Researcher: The surface this minibinder covers is mainly the last helix and tail of the flagellar protein FliJ from Paracoccaceae, together with a patch at its N-terminus.

The target sequence is: MKDERLARLRQMAEMVLETRSAELARATARRDALREQLTALDRLPPAGADLAASQSWFAFEQWASARRAEINLNLAAREAERLGQLQETRRAFGRSQVLGRLKKV

The starting binder, 73 residues long, is: MKKKKRKVEIIIEYDPETQELIIRAIIKEGKKKTEKIVAKLDVSKYPWLLDPEWLKEIAEFVKEIIEEMLEEE

Predicted structure:
Amino acid sequence: MKDERLARLRQMAEMVLETRSAELARATARRDALREQLTALDRLPPAGADLAASQSWFAFEQWASARRAEINLNLAAREAERLGQLQETRRAFGRSQVLGRLKKV
Amino acid sequence: MKKKKRKVEIIIEYDPETQELIIRAIIKEGKKKTEKIVAKLDVSKYPWLLDPEWLKEIAEFVKEIIEEMLEEE
Repeated sequence: MKDERLARLRQMAEMVLETRSAELARATARRDALREQLTALDRLPPAGADLAASQSWFAFEQWASARRAEINLNLAAREAERLGQLQETRRAFGRSQVLGRLKKV
Repeated sequence: MKKKKRKVEIIIEYDPETQELIIRAIIKEGKKKTEKIVAKLDVSKYPWLLDPEWLKEIAEFVKEIIEEMLEEE
């Protein structure tokens, strides 16, 4: 194989790796945004024996529980996307590594 | 008019002492058999390269490249 052709293949593999890495970063950001929404729903129960405060907290917790279920469903979908992008990024990385190490024949 | 077909087989071995993947090509042409190390990869930082799925894909990728190199001769 001519040196010029191998160098072009190496360049193309690096471009694909860069593209896949950027896609993985965006998928990771989407997943992380949902994790932040889950954390924002965490509240401590009120201290003390105030009945009105306890009833208000229980109403919030019922609403929050339903909201967590929705977010967790979306999180599963975004994690599946992220894992797919991770696999593609790993494939592109492996090919780039092989091309960088391949001996001339 | 067609060139004589060469058959390429790829063997990937892992050396745990060096943490390297050693990629060997076996080139068969009739009764002739040539074996050559074509690449060594350091996988100490990327252990997922040892997963069987990735090793299979790397072997197919290297095979295609070596076959193209041999046809240019």

How do they meet?

Modeller: The binder's helix lies against the target's Val98, Leu99 and Leu102, with salt bridges to target Arg5 and Arg91. Its third strand hydrogen-bonds to the target's tail, and a loop covers target Phe93. These structures and all the outcomes are computed, not measured.

Researcher: The first trial changes binder isoleucine 66 to tyrosine. That helix residue rests against target Val105. What happens?

Modeller: Predicted binding is weaker, so the start remains our working design, the best so far. The tyrosine keeps Val105 and reaches target Leu102 and the Lys103 backbone, but binder Ala39 loses Leu102. The larger ring may disturb the neighbouring packing.

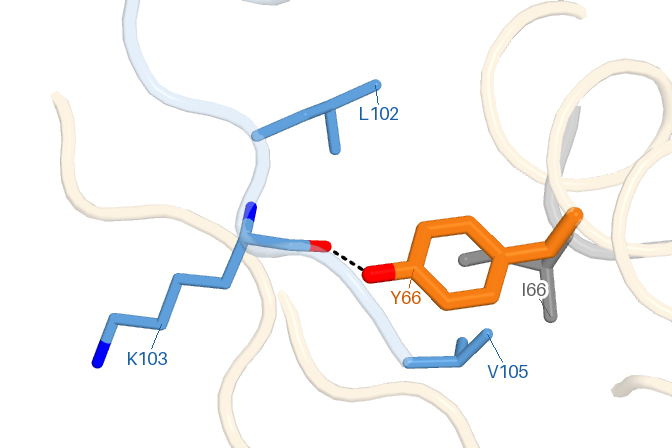
Isoleucine 66 to tyrosine, with the old side chain gray, the new one orange, and target Leu102, Lys103 and Val105 blue. Dashes in these pictures mark polar contacts in a single prediction; the text follows the consensus of the predictions, so the two can differ.

Researcher: What about valine 38 to isoleucine, tyrosine 46 to aspartate and phenylalanine 61 to isoleucine together? On the target, the valine meets Leu102 and the Lys103 backbone, the tyrosine Phe93, and the phenylalanine Arg95, Val98 and Leu99.

Modeller: This ranks far lower, and the binder cannot be placed reliably. Packing may suffer at several sites, but no single replacement can be blamed.

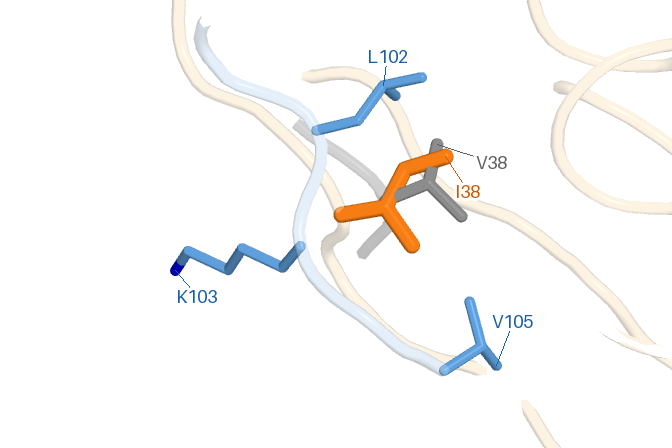
Valine 38 to isoleucine, beside target Leu102, Lys103 and Val105.

Researcher: And lysine 36 to glutamine, where the third strand grazes target Lys104 and Val105?

Modeller: Predicted binding is essentially unchanged, and the lysine stays. Glutamine hydrogen-bonds to the Lys104 backbone and lies against Val105, while binder Glu68 gains target Met1. These added contacts bring no evident benefit.

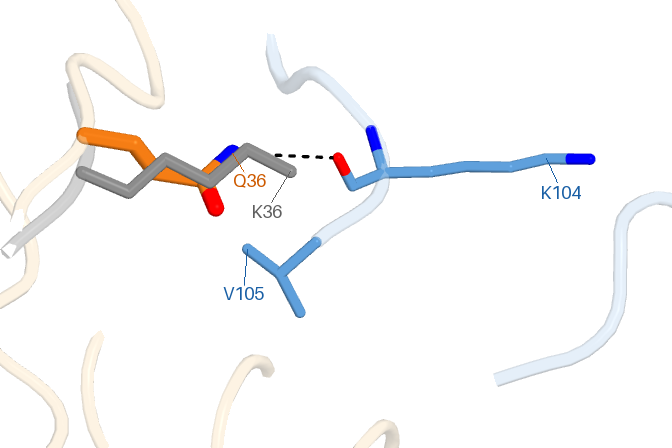
Lysine 36 to glutamine, with target Lys104 and Val105.

Researcher: In the helix, Glu57 forms a salt bridge with target Arg91. How does glutamate 57 to tryptophan fare?

Modeller: It is predicted to destabilize the complex. Tryptophan lies against target Arg91 and Arg95, and binder Val62 gains target Val98, while binder Ala39 loses target Arg101. The new packing probably fails to repay the lost charge pairing.

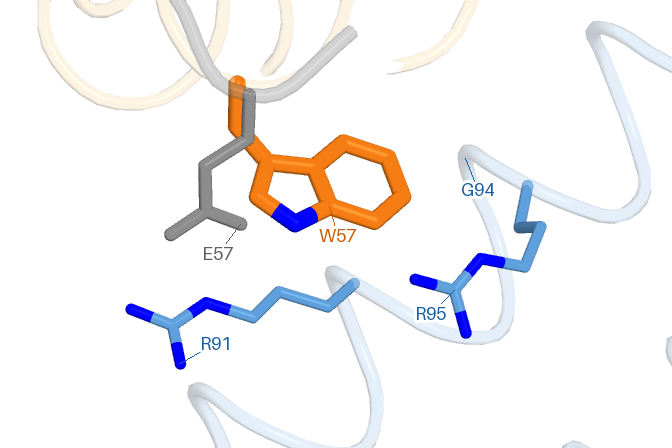
Glutamate 57 to tryptophan, near target Arg91, Gly94 and Arg95.

Researcher: Suppose glutamate 57 to tyrosine comes with phenylalanine 61 to isoleucine and valine 62 to methionine. That involves the same salt bridge, the ring on the target helix, and a faint contact with target Val98.

Modeller: Predicted binding is much weaker, with no dependable arrangement of the chains. Isoleucine 61 also appeared in the earlier combination, which makes it a suspect without isolating it.

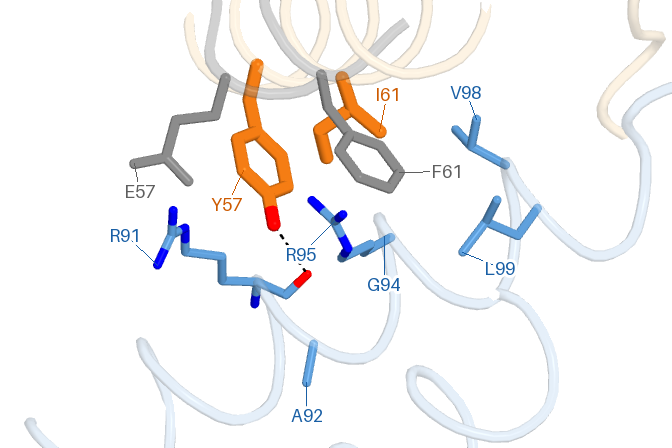
Phenylalanine 61 to isoleucine and glutamate 57 to tyrosine, near target Arg91, Arg95, Val98 and Leu99.

Researcher: What of leucine 41 to lysine? This strand residue touches target Gln97, Val98 and Arg101.

Modeller: That is predicted to impair binding severely, and the binder's position becomes uncertain. Lysine would put a positive charge beside nonpolar Val98 and positive Arg101, a likely mismatch with both.

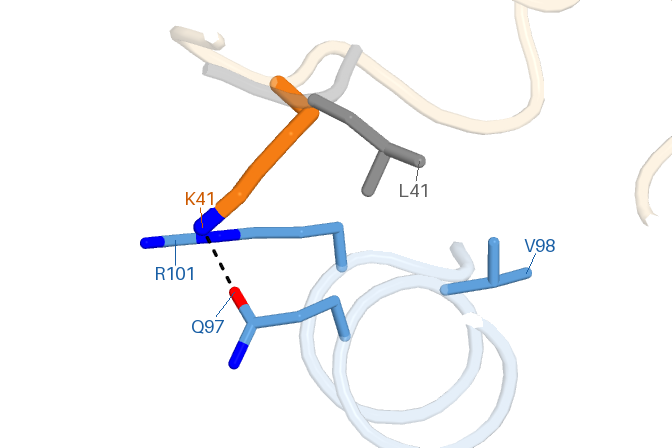
Leucine 41 to lysine, with target Gln97, Val98 and Arg101.

Researcher: Binder Glu72 hydrogen-bonds to the target's Met1 backbone and pairs with its Arg5. What does glutamate 72 to alanine do?

Modeller: The design ranks about the same and is not adopted. Alanine gives up both interactions and only brushes target Lys2. Polar contacts near chain ends may be worth little because water competes for them.

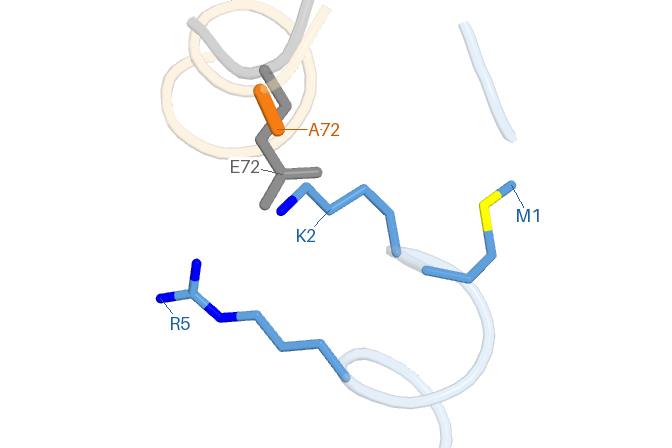
Glutamate 72 to alanine, near target Met1, Lys2 and Arg5.

Researcher: And isoleucine 58 to leucine, at a helix position that scarcely reaches target Val98?

Modeller: This is predicted to stabilize the complex and becomes the working design. Leucine settles against Val98. It is the same size as isoleucine but branches farther from the backbone, which probably gives a closer fit.

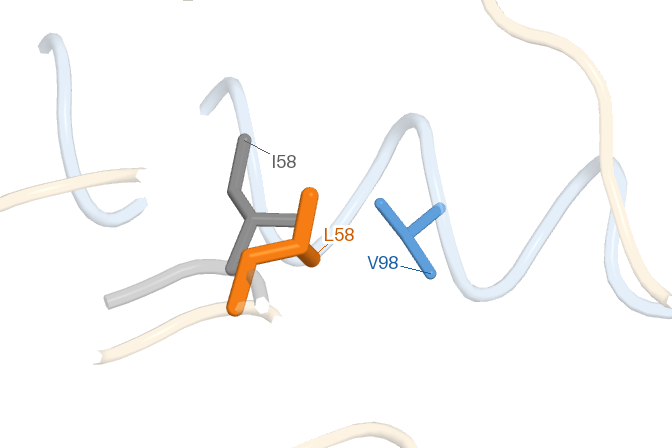
Isoleucine 58 to leucine, beside target Val98.

Researcher: From there, a trial combines alanine 39 to leucine, leucine 41 to isoleucine and leucine 58 to isoleucine. The alanine touches target Leu102, both leucines touch target Val98, and Leu41 also meets target Gln97 and Arg101.

Modeller: It ranks far lower, without a trustworthy docked structure. Undoing the gain at 58 presumably contributes, and the strand replacements may fit poorly, but their effects cannot be separated.

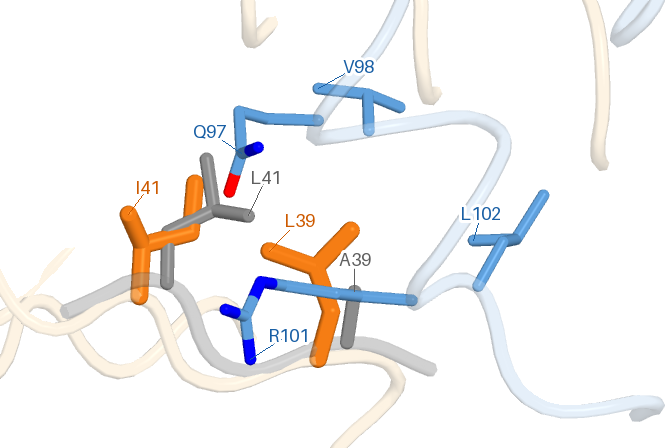
Alanine 39 to leucine and leucine 41 to isoleucine, with target Gln97, Val98, Arg101 and Leu102.

Researcher: How about isoleucine 37 to valine, where the strand just skims target Lys103?

Modeller: Predicted binding holds level, so isoleucine remains. Valine makes the same marginal contact, suggesting that the extra carbon does little at the interface.

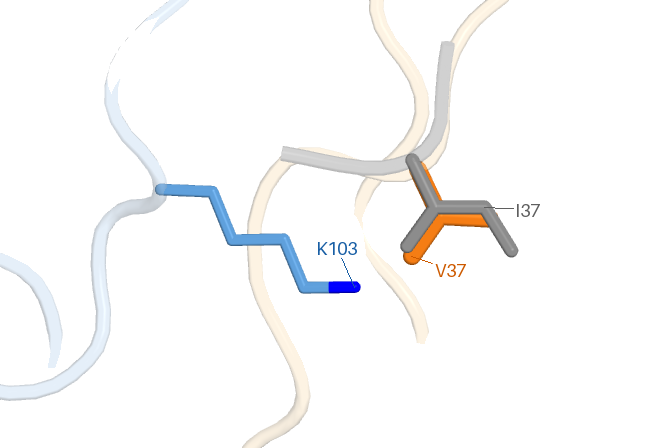
Isoleucine 37 to valine, beside target Lys103.

Researcher: In the loop, Tyr46 leans on target Phe93. What follows from tyrosine 46 to glutamate?

Modeller: The ranking hardly moves, and the working design is unchanged. Glutamate still touches Phe93, perhaps through its methylene groups, so a ring seems unnecessary here.

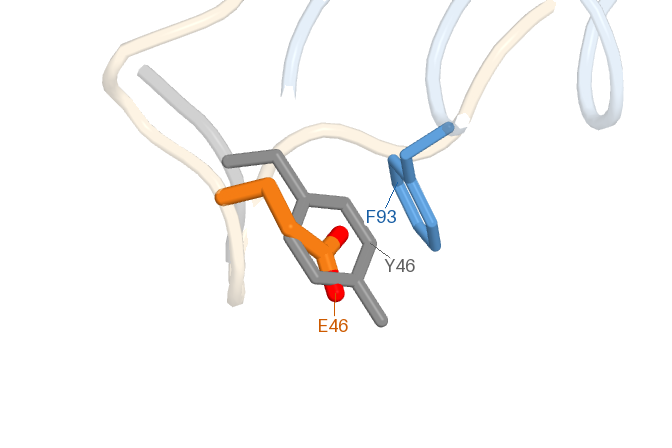
Tyrosine 46 to glutamate, beside target Phe93.

Researcher: What about leucine 58 to phenylalanine, at the contact with target Val98?

Modeller: It is predicted to bind far worse. The ring touches target Gly94 and Val98, and binder Phe61 gains Val98. However, binder Leu41 loses Val98 and binder Lys36 loses a hydrogen bond to the target's Lys104 backbone. The added bulk may lever the strand away.

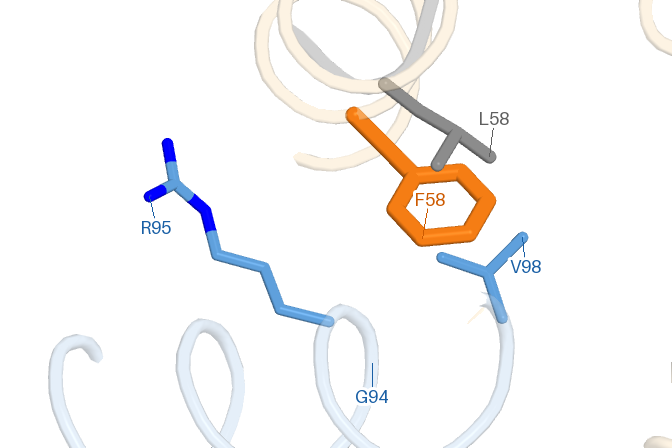
Leucine 58 to phenylalanine, with target Gly94, Arg95 and Val98.

Researcher: And phenylalanine 61 to isoleucine alone? In the working design, that ring lies on target Arg95 and Leu99.

Modeller: Predicted binding is much weaker. Isoleucine meets target Arg91 and Arg95 but not Leu99. Binder Leu58 loses target Val98, and binder Ala39 and Ile65 lose target Leu102, though other helix contacts form. The ring seems to keep the helix properly seated.

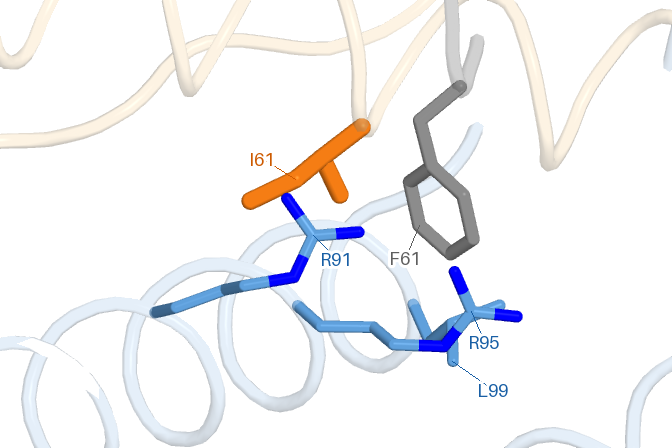
Phenylalanine 61 to isoleucine, with target Arg91, Arg95 and Leu99.

Researcher: At the same contacts, what does phenylalanine 61 to threonine give?

Modeller: A far lower ranking, and no reliable placement. Like isoleucine, threonine is smaller than phenylalanine and branches near the backbone, so both probably lack the reach and flat surface this site favors.

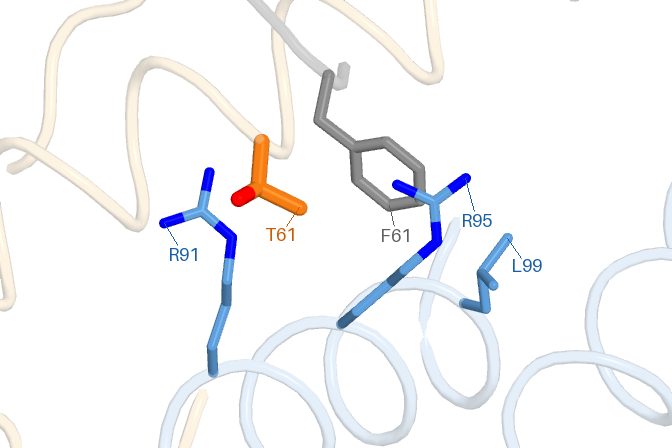
Phenylalanine 61 to threonine, near target Arg91, Arg95 and Leu99.

Researcher: Consider leucine 58 to asparagine, isoleucine 65 to leucine and methionine 69 to leucine. On the target, the first touches Val98, the second Leu102, and the third Met1, Leu102 and Val105.

Modeller: Together they are predicted to destabilize the complex greatly, leaving its geometry unresolved. A polar amide beside Val98 could be costly, as could reshaping the other nonpolar contacts.

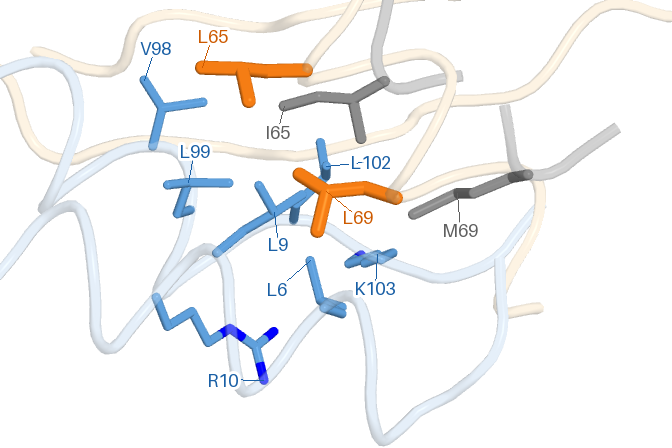
Methionine 69 to leucine and isoleucine 65 to leucine, overlaid on the earlier design's pose, near target Leu9, Val98, Leu99 and Leu102.

Researcher: Back in the loop, Leu49 lightly touches target Gly94. How does leucine 49 to methionine do?

Modeller: It is predicted to improve binding and is carried forward. Methionine reaches target Phe93, although binder Trp54 loses target Arg91. A flexible, unbranched chain may fit the aromatic ring more easily.

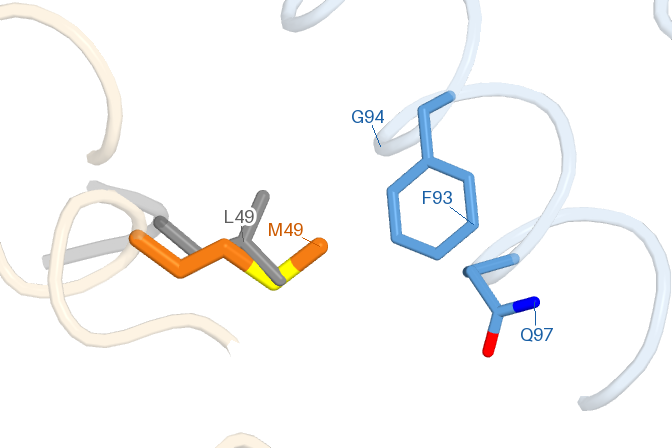
Leucine 49 to methionine, with target Phe93, Gly94 and Gln97.

Researcher: Now take tyrosine 46 to valine, tryptophan 48 to glutamine and methionine 49 to threonine. All touch target Phe93, and the tryptophan also meets target Arg90.

Modeller: Predicted binding is about the same, and the set is not kept. None of the new residues holds a steady target contact. Binder Phe61 gains target Val98, while binder Met69 loses target Met1 and Lys104. The contacts do not explain why so much loss is tolerated.

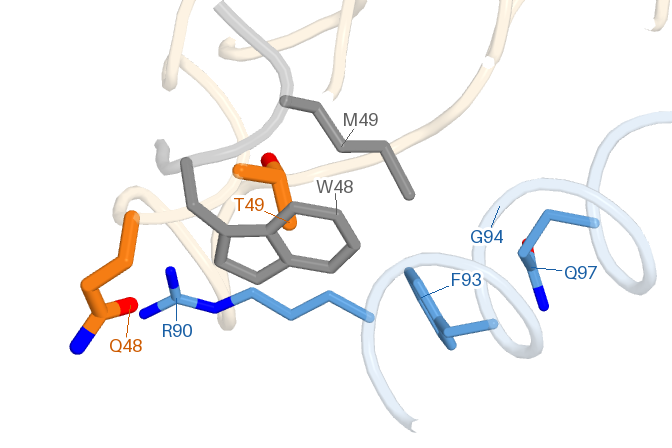
Tryptophan 48 to glutamine and methionine 49 to threonine, near target Arg90, Phe93, Gly94 and Gln97.

Researcher: And tryptophan 48 to glutamine by itself, starting from those contacts with target Arg90 and Phe93?

Modeller: That ranks far lower. Glutamine keeps Arg90 but loses Phe93, and binder Met69 loses target Lys104. Lost aromatic packing may matter, but the previous trial tolerated this replacement, so its cost apparently depends on the neighbouring loop residues.

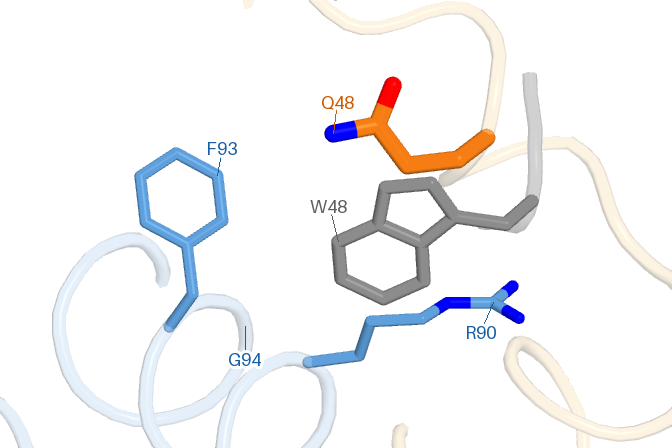
Tryptophan 48 to glutamine, with target Arg90, Phe93 and Gly94.

Researcher: What about tyrosine 46 to glutamate, tryptophan 54 to phenylalanine and glutamate 73 to glutamine? The old residues touch target Phe93, Gly94 and, faintly, Val105, respectively.

Modeller: Predicted binding is stronger, and all three enter the working design. Glu46 and Phe54 retain those contacts, while Gln73 hydrogen-bonds to the Val105 backbone. The smaller ring may fit better, or removing a negative charge may suit the target's C-terminus. Glu46 alone was neutral earlier, but no single replacement can take the credit.

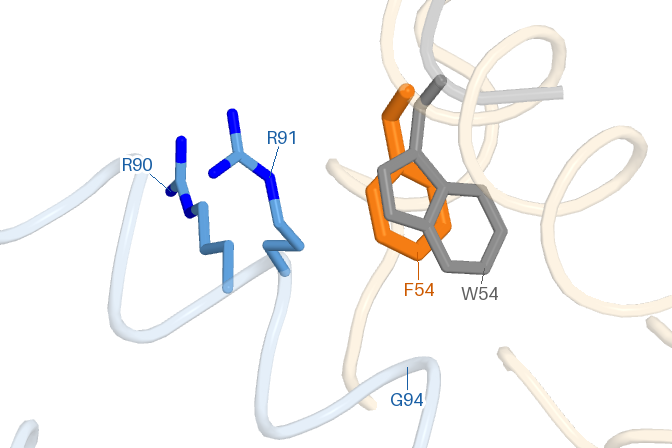
Tryptophan 54 to phenylalanine, near target Arg90, Arg91 and Gly94.

Researcher: Which design is best overall?

Modeller: That one, which ranks far higher than the start and carries Glu46, Met49, Phe54, Leu58 and Gln73.

Its sequence is: MKKKKRKVEIIIEYDPETQELIIRAIIKEGKKKTEKIVAKLDVSKEPWMLDPEFLKELAEFVKEIIEEMLEEQ

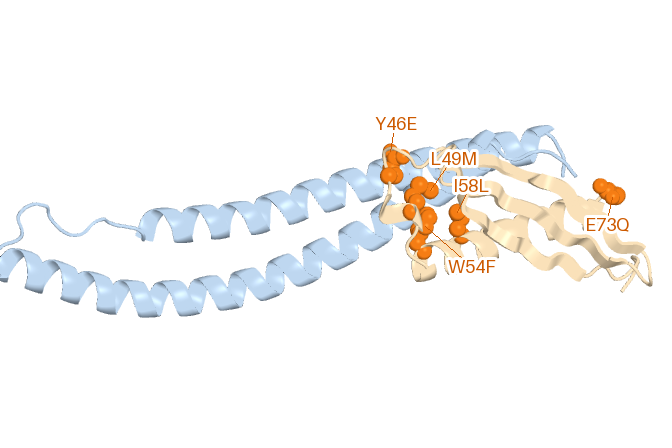
The final complex, with the target pale blue, the binder pale orange, and side chains that differ from the start as orange spheres.

Researcher: So what does this target want from a binder?

Modeller: The predictions favor a closely fitted nonpolar core: binder Leu41 and Leu58 against target Val98, and the ring of binder Phe61 against target Arg95 and Leu99. Binder Val38, Ile65, Ile66 and Met69 extend that packing over target Leu102 and Val105, alongside hydrogen bonds to the tail's backbone.

Around the core, they favor glutamate at 57 opposite target Arg91 and flexible methionine at 49 on target Phe93, with tryptophan at 48 unless its neighbours change too. Binder positions 36, 37, 46 and 72 each tolerate the single replacement tried.

They disfavor a positive charge at 41, smaller branched residues at 61, and bulky rings at 57, 58 or 66. On this surface, extra contacts are a poor trade when they displace ones that already fit.